# Side-chain swaps in a minibinder against a group II intron maturase domain

The target is a group II intron maturase-specific domain-containing protein from Bacilli.

Target sequence: MWGNLCYIPWIQFTKPHGKVGCRPSKSAKQRFKDKLRKLTSRKQPGTFEEIIKKINQVTTGWVNYYGISRMKRFITDTQGWLNRRLRQLIWKRWKKPKTKYRMLRKYGINHDEAMKLANSRKGYWRISKSEILHQAITIGKLIKWGLKNISQLYELRYLKD

Starting binder sequence: MRRREDLEESLDAFMRFLVALALGIVDVDRREKLRRARAFLELVEEYPDEVRPGFERYYERVKPPFTPEVLEQLRRLFEEFMRAADRLRRR

Folding the sequences together gives this model.
Amino acid sequence: MWGNLCYIPWIQFTKPHGKVGCRPSKSAKQRFKDKLRKLTSRKQPGTFEEIIKKINQVTTGWVNYYGISRMKRFITDTQGWLNRRLRQLIWKRWKKPKTKYRMLRKYGINHDEAMKLANSRKGYWRISKSEILHQAITIGKLIKWGLKNISQLYELRYLKD
Amino acid sequence: MRRREDLEESLDAFMRFLVALALGIVDVDRREKLRRARAFLELVEEYPDEVRPGFERYYERVKPPFTPEVLEQLRRLFEEFMRAADRLRRR
């Protein structure tokens, strides 16, 4: 029936929804990711800090609305996807190979790998190098830079209800 | 008595919906909006003098991480539903 009604049934004063198994609809999940995709677009204006604040609004609002639903896998997968989107945005904003090299070195990537990734120009090579970028820009760094941990938001919301 | 707690739970669920609307992470058609306005009317009728003060308490609690723009939309949506409930009550 309505995929969202069983998650927030204010008509019934949110009685315990008794059945652990209500999930956001496919369209609700897609709309959420579309919002995050737009916010992490290479064309998104603003500082990285401003973008993170907007992302945090969307993730907090979504988890607050759907967080009584059993969806740990979706939350975990979405966090990983968002991290990759942010790494790509950061990579784009470093612009020049010299800057990319310097930042990779700063974040602990050895000379050979940093030089190779910073100077890469091939699309398929980018796929093979995403692992190095992940090592340079960890989830720990993203959180230190202000990204809210979606899994933590979910656990707090899910357990509270 | 625990009447305030029952109101807070119900209103909290409604306010989360309004925030989701303000952020554009849910979209509802006219028919769904009417259904939610009728449900909200029930809350307003059960707690006629407590819904608006309850909104203000939620509004203060929810501010981080939301920007003033989102918070203004939340208030605008709340007033829209208050007016919709008033229209439905007058029928």

All structures and binding changes described here were predicted by computation, not observed in an experiment.

1. The variant S10F/D27Y was far less likely to bind than the starting design, by the model. Binder S10 had only grazed target W10 and F13, and binder D27 had lain at the edge of target R31. With aromatic rings replacing both small polar side chains, no reliable complex emerged, and those faint contacts did not explain why.

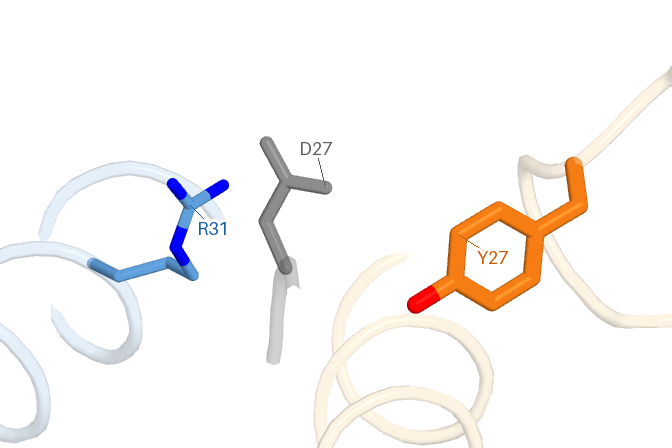
D27Y near target R31, with the variant laid onto the earlier pose, the old side chain gray, the new one orange and the target blue. Dashes in these pictures mark polar contacts in a single prediction; the description keeps to bonds found in a majority of the models.

2. With I25Y/R36F/E46K/F66Y, predicted affinity decreased sharply. Binder I25 had rested against target G61 and W62, binder R36 had hydrogen-bonded to target Y65, and binder F66 had covered target Q57 and T60. Phenylalanine could not supply that hydrogen bond, and tyrosine may have crowded position 25, but the variant had no dependable pose in which to check.

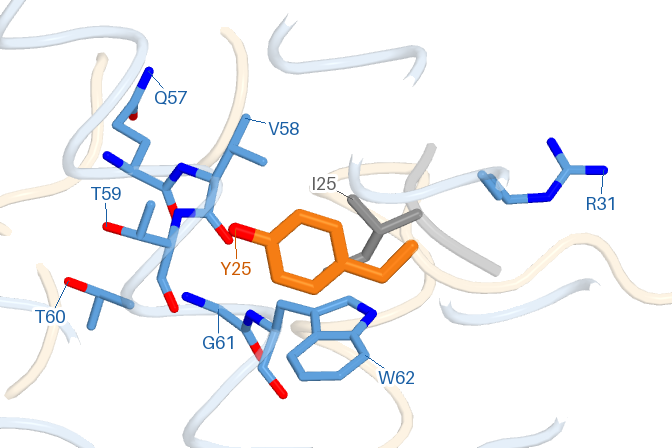
I25Y overlaid on the earlier pose, with target R31 and Q57 through W62.

3. E32Y/F66Y was strongly disfavored by the calculation. Binder E32 had no lasting target contact, while the swap at 66 added only a hydroxyl to the ring beside target Q57 and T60. A hydroxyl can be costly to bury, but the binder's placement became uncertain and either swap could have been responsible.

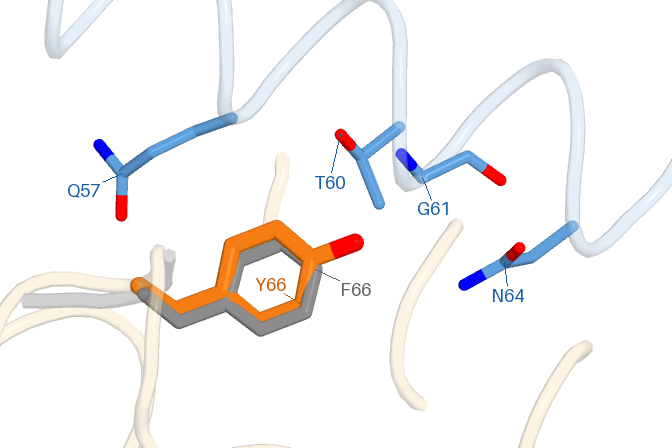
F66Y superimposed on the earlier pose, with target Q57, T60, G61 and N64.

4. The modelled interface deteriorated badly with L23S/R36K/P65R, leaving no trustworthy pose. Binder L23 had leaned on target Q57 and made a backbone hydrogen bond to target K35. Serine could keep the backbone bond but offered little nonpolar surface. Lysine at 36 may have missed target Y65, and arginine at 65 brought positive charge to a site beside target K148.

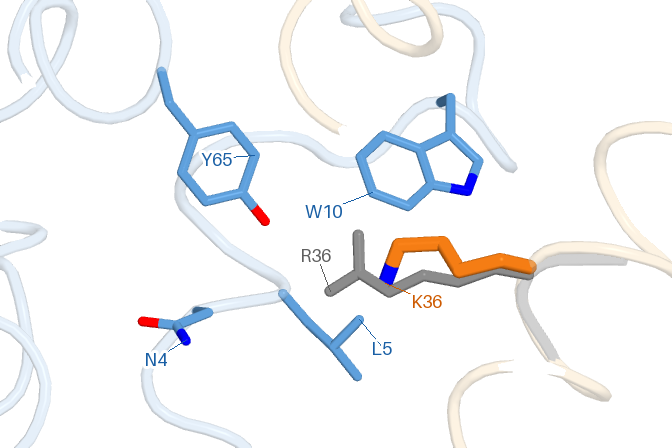
R36K laid onto the earlier pose, with target N4, L5, W10 and Y65.

5. R16S/A20E/R35E brought a large decrease in predicted affinity. Binder R16 had touched target N64 and R157, and binder A20 had sat against target Y65, both from the first helix. The binder now docked differently, with its S16 hydrogen-bonded to target Y65 and its E20 forming a salt bridge to target R31 and a hydrogen bond to target Y66. Attractive individual bonds evidently did not make up for the altered fit.

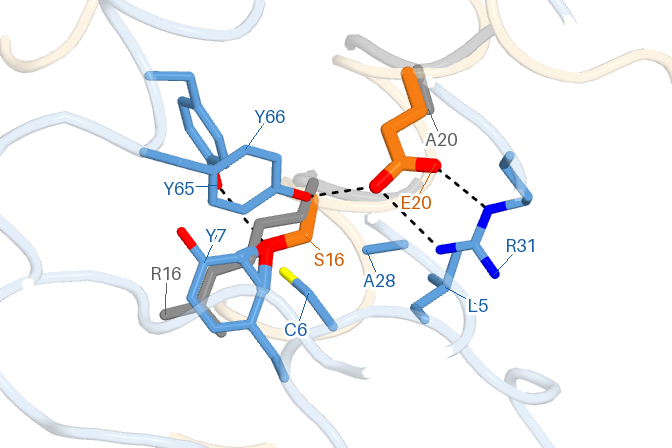
R16S and A20E with the old binder laid onto the new pose, near target R31, Y65 and Y66.

6. E9R/R16N was favored by the calculation and became the best design so far. Binder R16 had held a positive charge close to target R157. Asparagine removed that pairing, hydrogen-bonded to the backbone of target N64, and nestled against both that residue and target Y65. Binder position 9 merely brushed target T14 before and after, so R16N was the likelier contributor, although it was not tested alone.

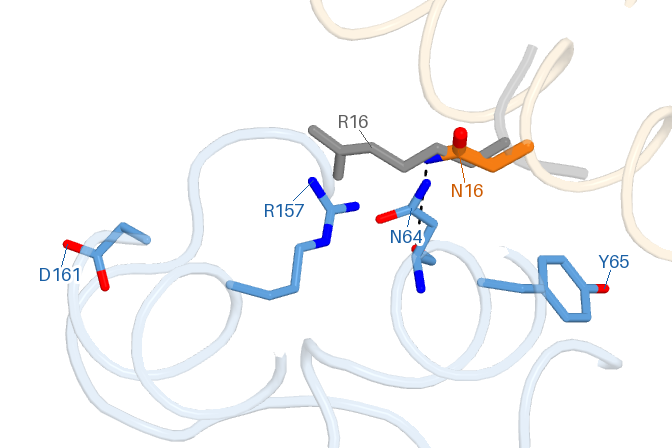
R16N with target N64, Y65, R157 and D161.

7. Built on that design, F17I/I25V/P65Y/T67S was much less likely to bind, by the model. Binder F17 had met target Y65, and binder I25 had reached target K35, G61 and W62; both became smaller. Binder P65, beside target T60 and K148, became bulkier, and binder T67, hydrogen-bonded to target Q57, lost a methyl group. With no credible pose, these effects could not be separated.

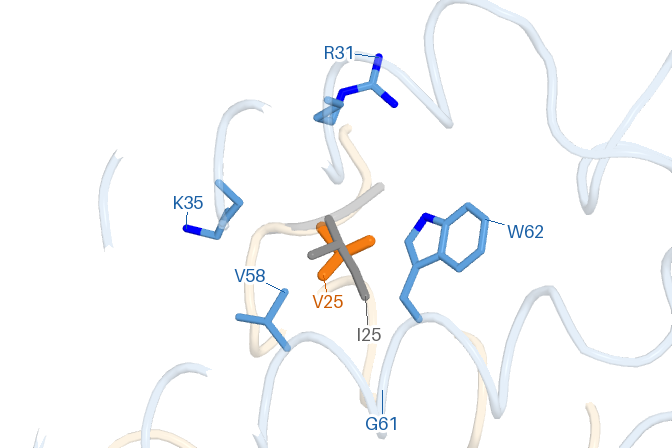
I25V overlaid on the earlier pose, with target R31, K35, V58, G61 and W62.

8. Predicted affinity increased with L7F/A13H/R36Q, which was carried forward as the best design so far. Binder A13 had touched target W10; in a shifted pose, the larger histidine reached target C6, I8 and Y65, plausibly filling space that alanine left open. Binder V26 and V28 also picked up target L5, while binder F7 made no steady contact. Binder Q36 only skimmed target Y7, so the old hydrogen bond from R36 to target Y65 proved dispensable in this combination.

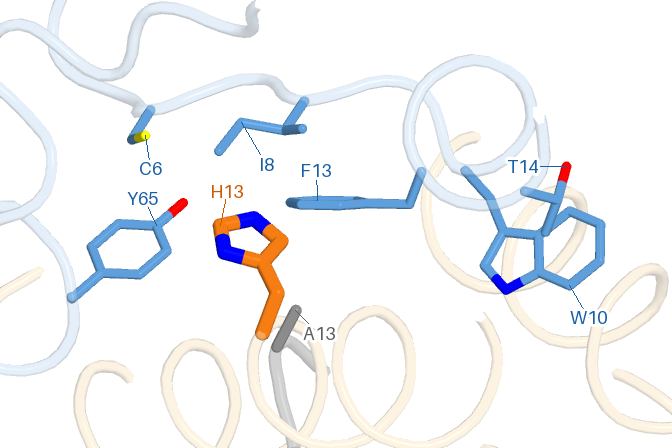
A13H with target C6, I8, W10, F13, T14 and Y65.

9. D6E/D27E/A39L made the modelled interface deteriorate severely. Binder D6 had touched target T14, while binder D27 and A39 had only fringe contacts with target L5 and W10, respectively. All three side chains grew without changing charge, yet the complex could no longer be placed reliably. The earlier contacts offered no clear reason.

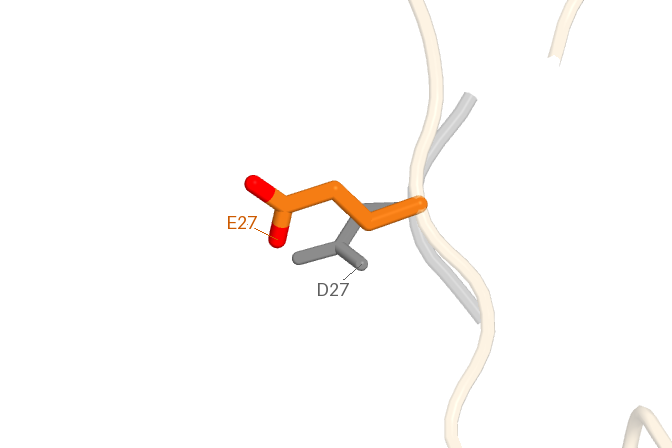
D27E superimposed on the earlier pose, with no target residue close enough to be drawn.

10. The calculation disfavored D6Q/A20E/V28M/Y47R. Binder E20 again traded alanine's contact with target Y65 for bonds to target R31 and Y66, and again the binder docked differently. Binder positions 6, 28 and 47 lost their respective contacts with target T14, L5 and W10. The recurrence suggested that glutamate at 20 steered the binder into a poorer arrangement.

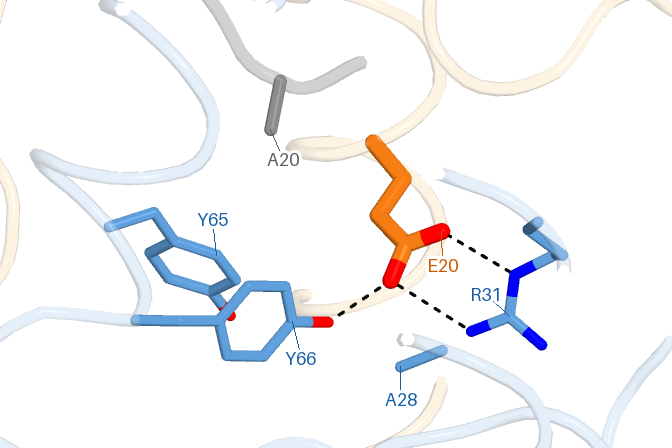
A20E with target A28, R31, Y65 and Y66.

11. For R9V/P65Y, predicted affinity decreased. Valine at binder position 9 lost arginine's contact with target F13. Binder P65, in the third helix, had fitted against target N56, T60 and K148, whereas tyrosine only grazed target Q57 and K148. As the pose shifted, binder H13 also left target I8 and Y65, so the larger ring came with an apparently looser fit.

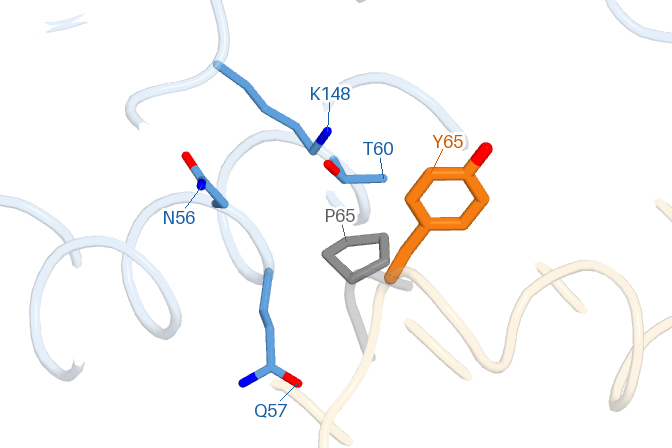
P65Y with target N56, Q57, T60 and K148.

12. The D12W/I25Y variant was heavily disfavored by the calculation and yielded no dependable pose. Binder D12 had lain just within reach of target R157, and tryptophan removed a potentially helpful negative charge there. Binder I25 had been tucked against target V58, G61 and W62. This second setback involving tyrosine at 25 hinted that the site had little room for a ring.

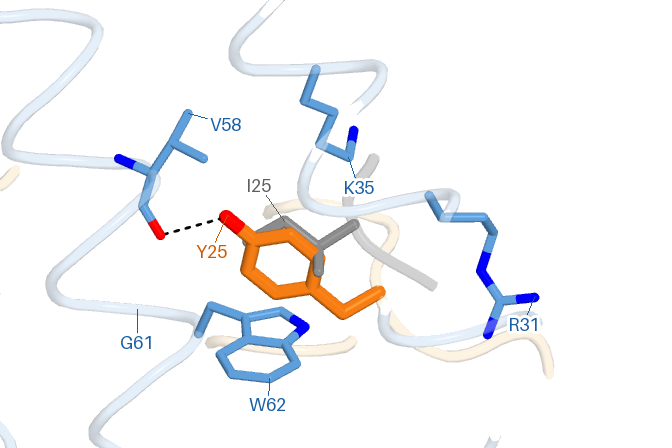
I25Y with target R31, K35, V58, G61 and W62.

13. By the model, H13D/P65Y was less likely to bind. Binder D13 formed a salt bridge with target R157 but gave up histidine's contacts with target C6, I8 and Y65. Binder Y65 retained only target K148 among proline's partners, and the shifted pose drew binder V26 and V28 off target L5. The new charge pair seemed a poor exchange for the lost packing.

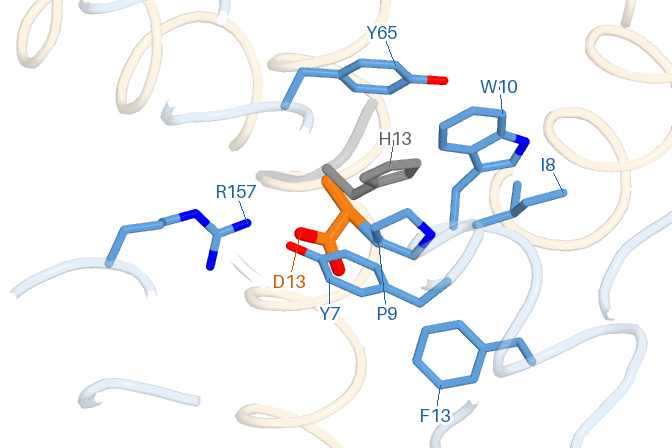
H13D with nearby target residues, including I8, W10, Y65 and R157.

14. Predicted affinity was essentially unchanged by L43F/P65S/F66H, and the swaps were not kept. Binder F66 had spanned target Q57, T60 and G61; histidine touched only Q57 but hydrogen-bonded to it. Binder position 43 lost target W10, and binder S65 made only glancing contacts, while binder V70 gained target Q57. Gains and losses may have cancelled.

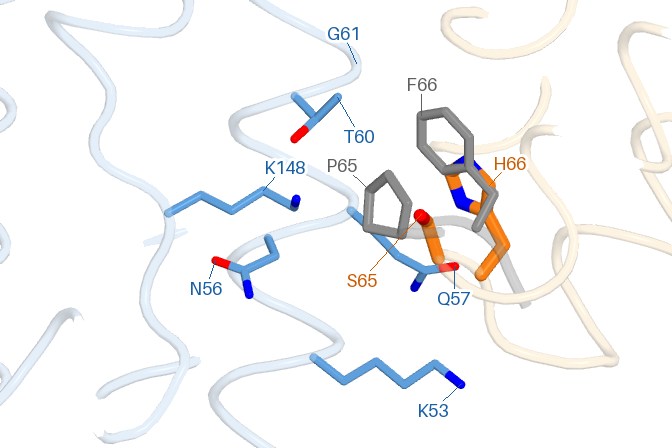
F66H and P65S with target K53, N56, Q57, T60, G61 and K148.

15. R9T/A20R/V70P lowered predicted affinity steeply, and no convincing complex formed. Binder R9 had touched target F13, and binder A20 had lain against target Y65. Arginine at 20, like glutamate earlier, may have been too long for that close approach. Proline could also have disturbed the binder's fourth helix, where V70 had made only slight contact with target Q57.

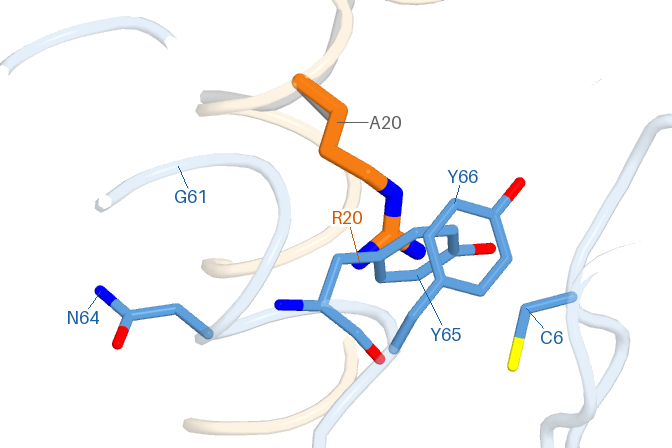
A20R laid onto the earlier pose, with target C6, G61, N64, Y65 and Y66.

16. The modelled interface improved with I25L/L43M/P65E/T67D, making this the best design so far. In a shifted pose, binder L25 kept target W62 and exchanged target V58 and G61 for F32 and K35, perhaps because leucine branches farther from the backbone. Binder position 43 moved from target W10 to W2. Binder E65 replaced proline's packing with a salt bridge to target K148, and binder D67 preserved threonine's hydrogen bonds to target Q57. The benefit could not be assigned to any one swap.

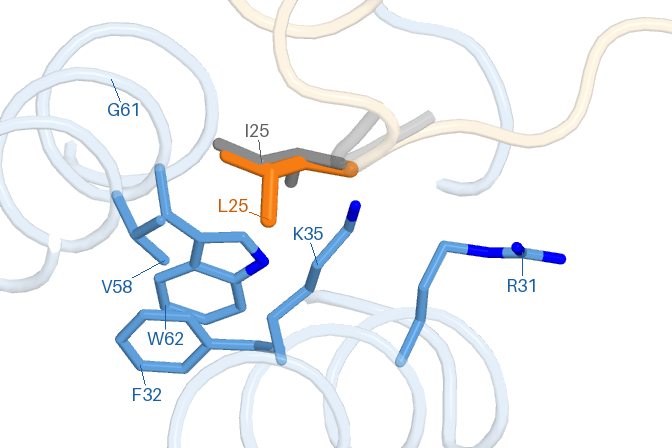
I25L with target R31, F32, K35, V58, G61 and W62.

17. From that design, L23G/V26L was far less likely to bind, by the model. Glycine removed the binder side chain that had met target Q57 and may have loosened the helix end whose backbone bonded to target K35. Binder V26 had fitted against target Y65 and Y66, where leucine might have been too long. Without a reliable pose, both explanations remained tentative.

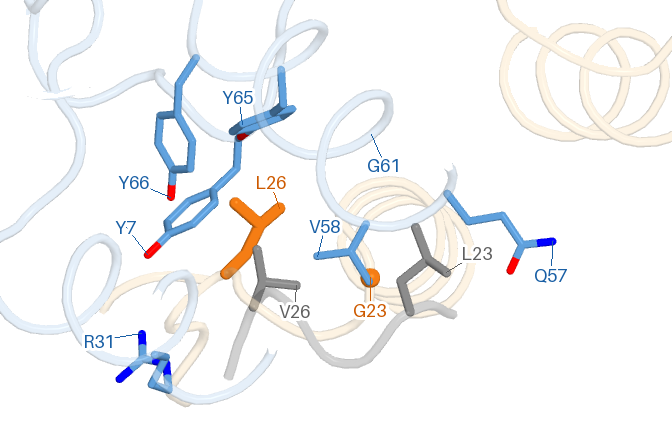
V26L and L23G with nearby target residues, including Q57, Y65 and Y66.

18. H13V/F17A/V26D/V28G was disfavored by the calculation. Binder V13 and A17 still touched target I8 and Y65, respectively, though with smaller side chains. Binder D26 abandoned valine's contacts with target Y65 and Y66 and made a backbone hydrogen bond to target R31. Binder D27 gained contacts around target S25, S27 and A28 as the pose shifted, but these apparently did not replace the nonpolar cover on the tyrosines.

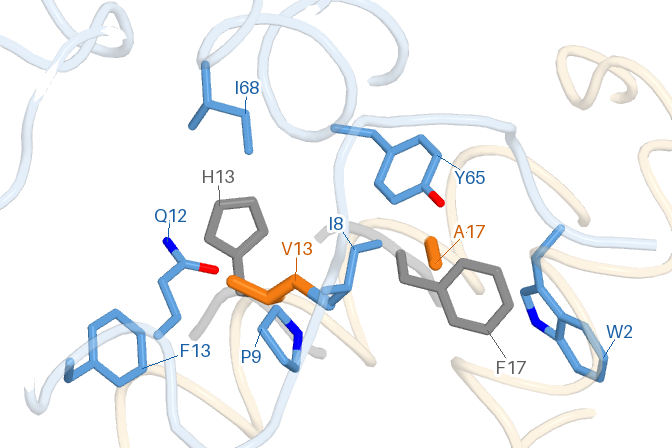
H13V and F17A with nearby target residues, including I8, F13, Y65 and I68.

The best design overall was variant 16, which carried L7F/E9R/A13H/R16N/I25L/R36Q/L43M/P65E/T67D. It had a confidently modelled interface and was far more likely to bind than the starting design, by the model.

Final binder sequence: MRRREDFERSLDHFMNFLVALALGLVDVDRREKLRQARAFLEMVEEYPDEVRPGFERYYERVKPEFDPEVLEQLRRLFEEFMRAADRLRRR

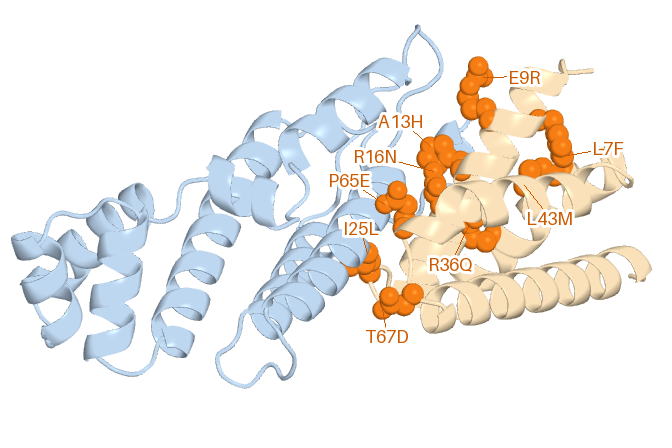
The whole final complex, with the target pale blue, the binder pale orange and side chains that differ from the start as orange spheres.

Because swaps always came in groups, the preferences at single positions remained inferences. At the center, the predictions favored closely fitted nonpolar side chains: binder F17, a small A20 and V26 around target Y65, with V26 also meeting target Y66. They favored leucine at binder 23, against target Q57, and at 25, against target F32, K35 and W62. Binder H13 met target I8, while binder E32, A39, M43 and E46 extended the contact across target W10, Y7 and W2.

Among polar contacts, the predictions favored a neutral asparagine at binder 16, bonded to the backbone of target N64, and acidic residues at binder 27 and 65, facing target R31 and K148. Binder D67 supplied hydrogen bonds to target Q57, which binder F66 also covered.

The calculation argued against variants with long charged side chains at binder 20, tyrosine at 25, 65 or 66, a small residue at 23, or replacement of V26. Salt bridges appeared to help when they accompanied the central packing, and not when they displaced it.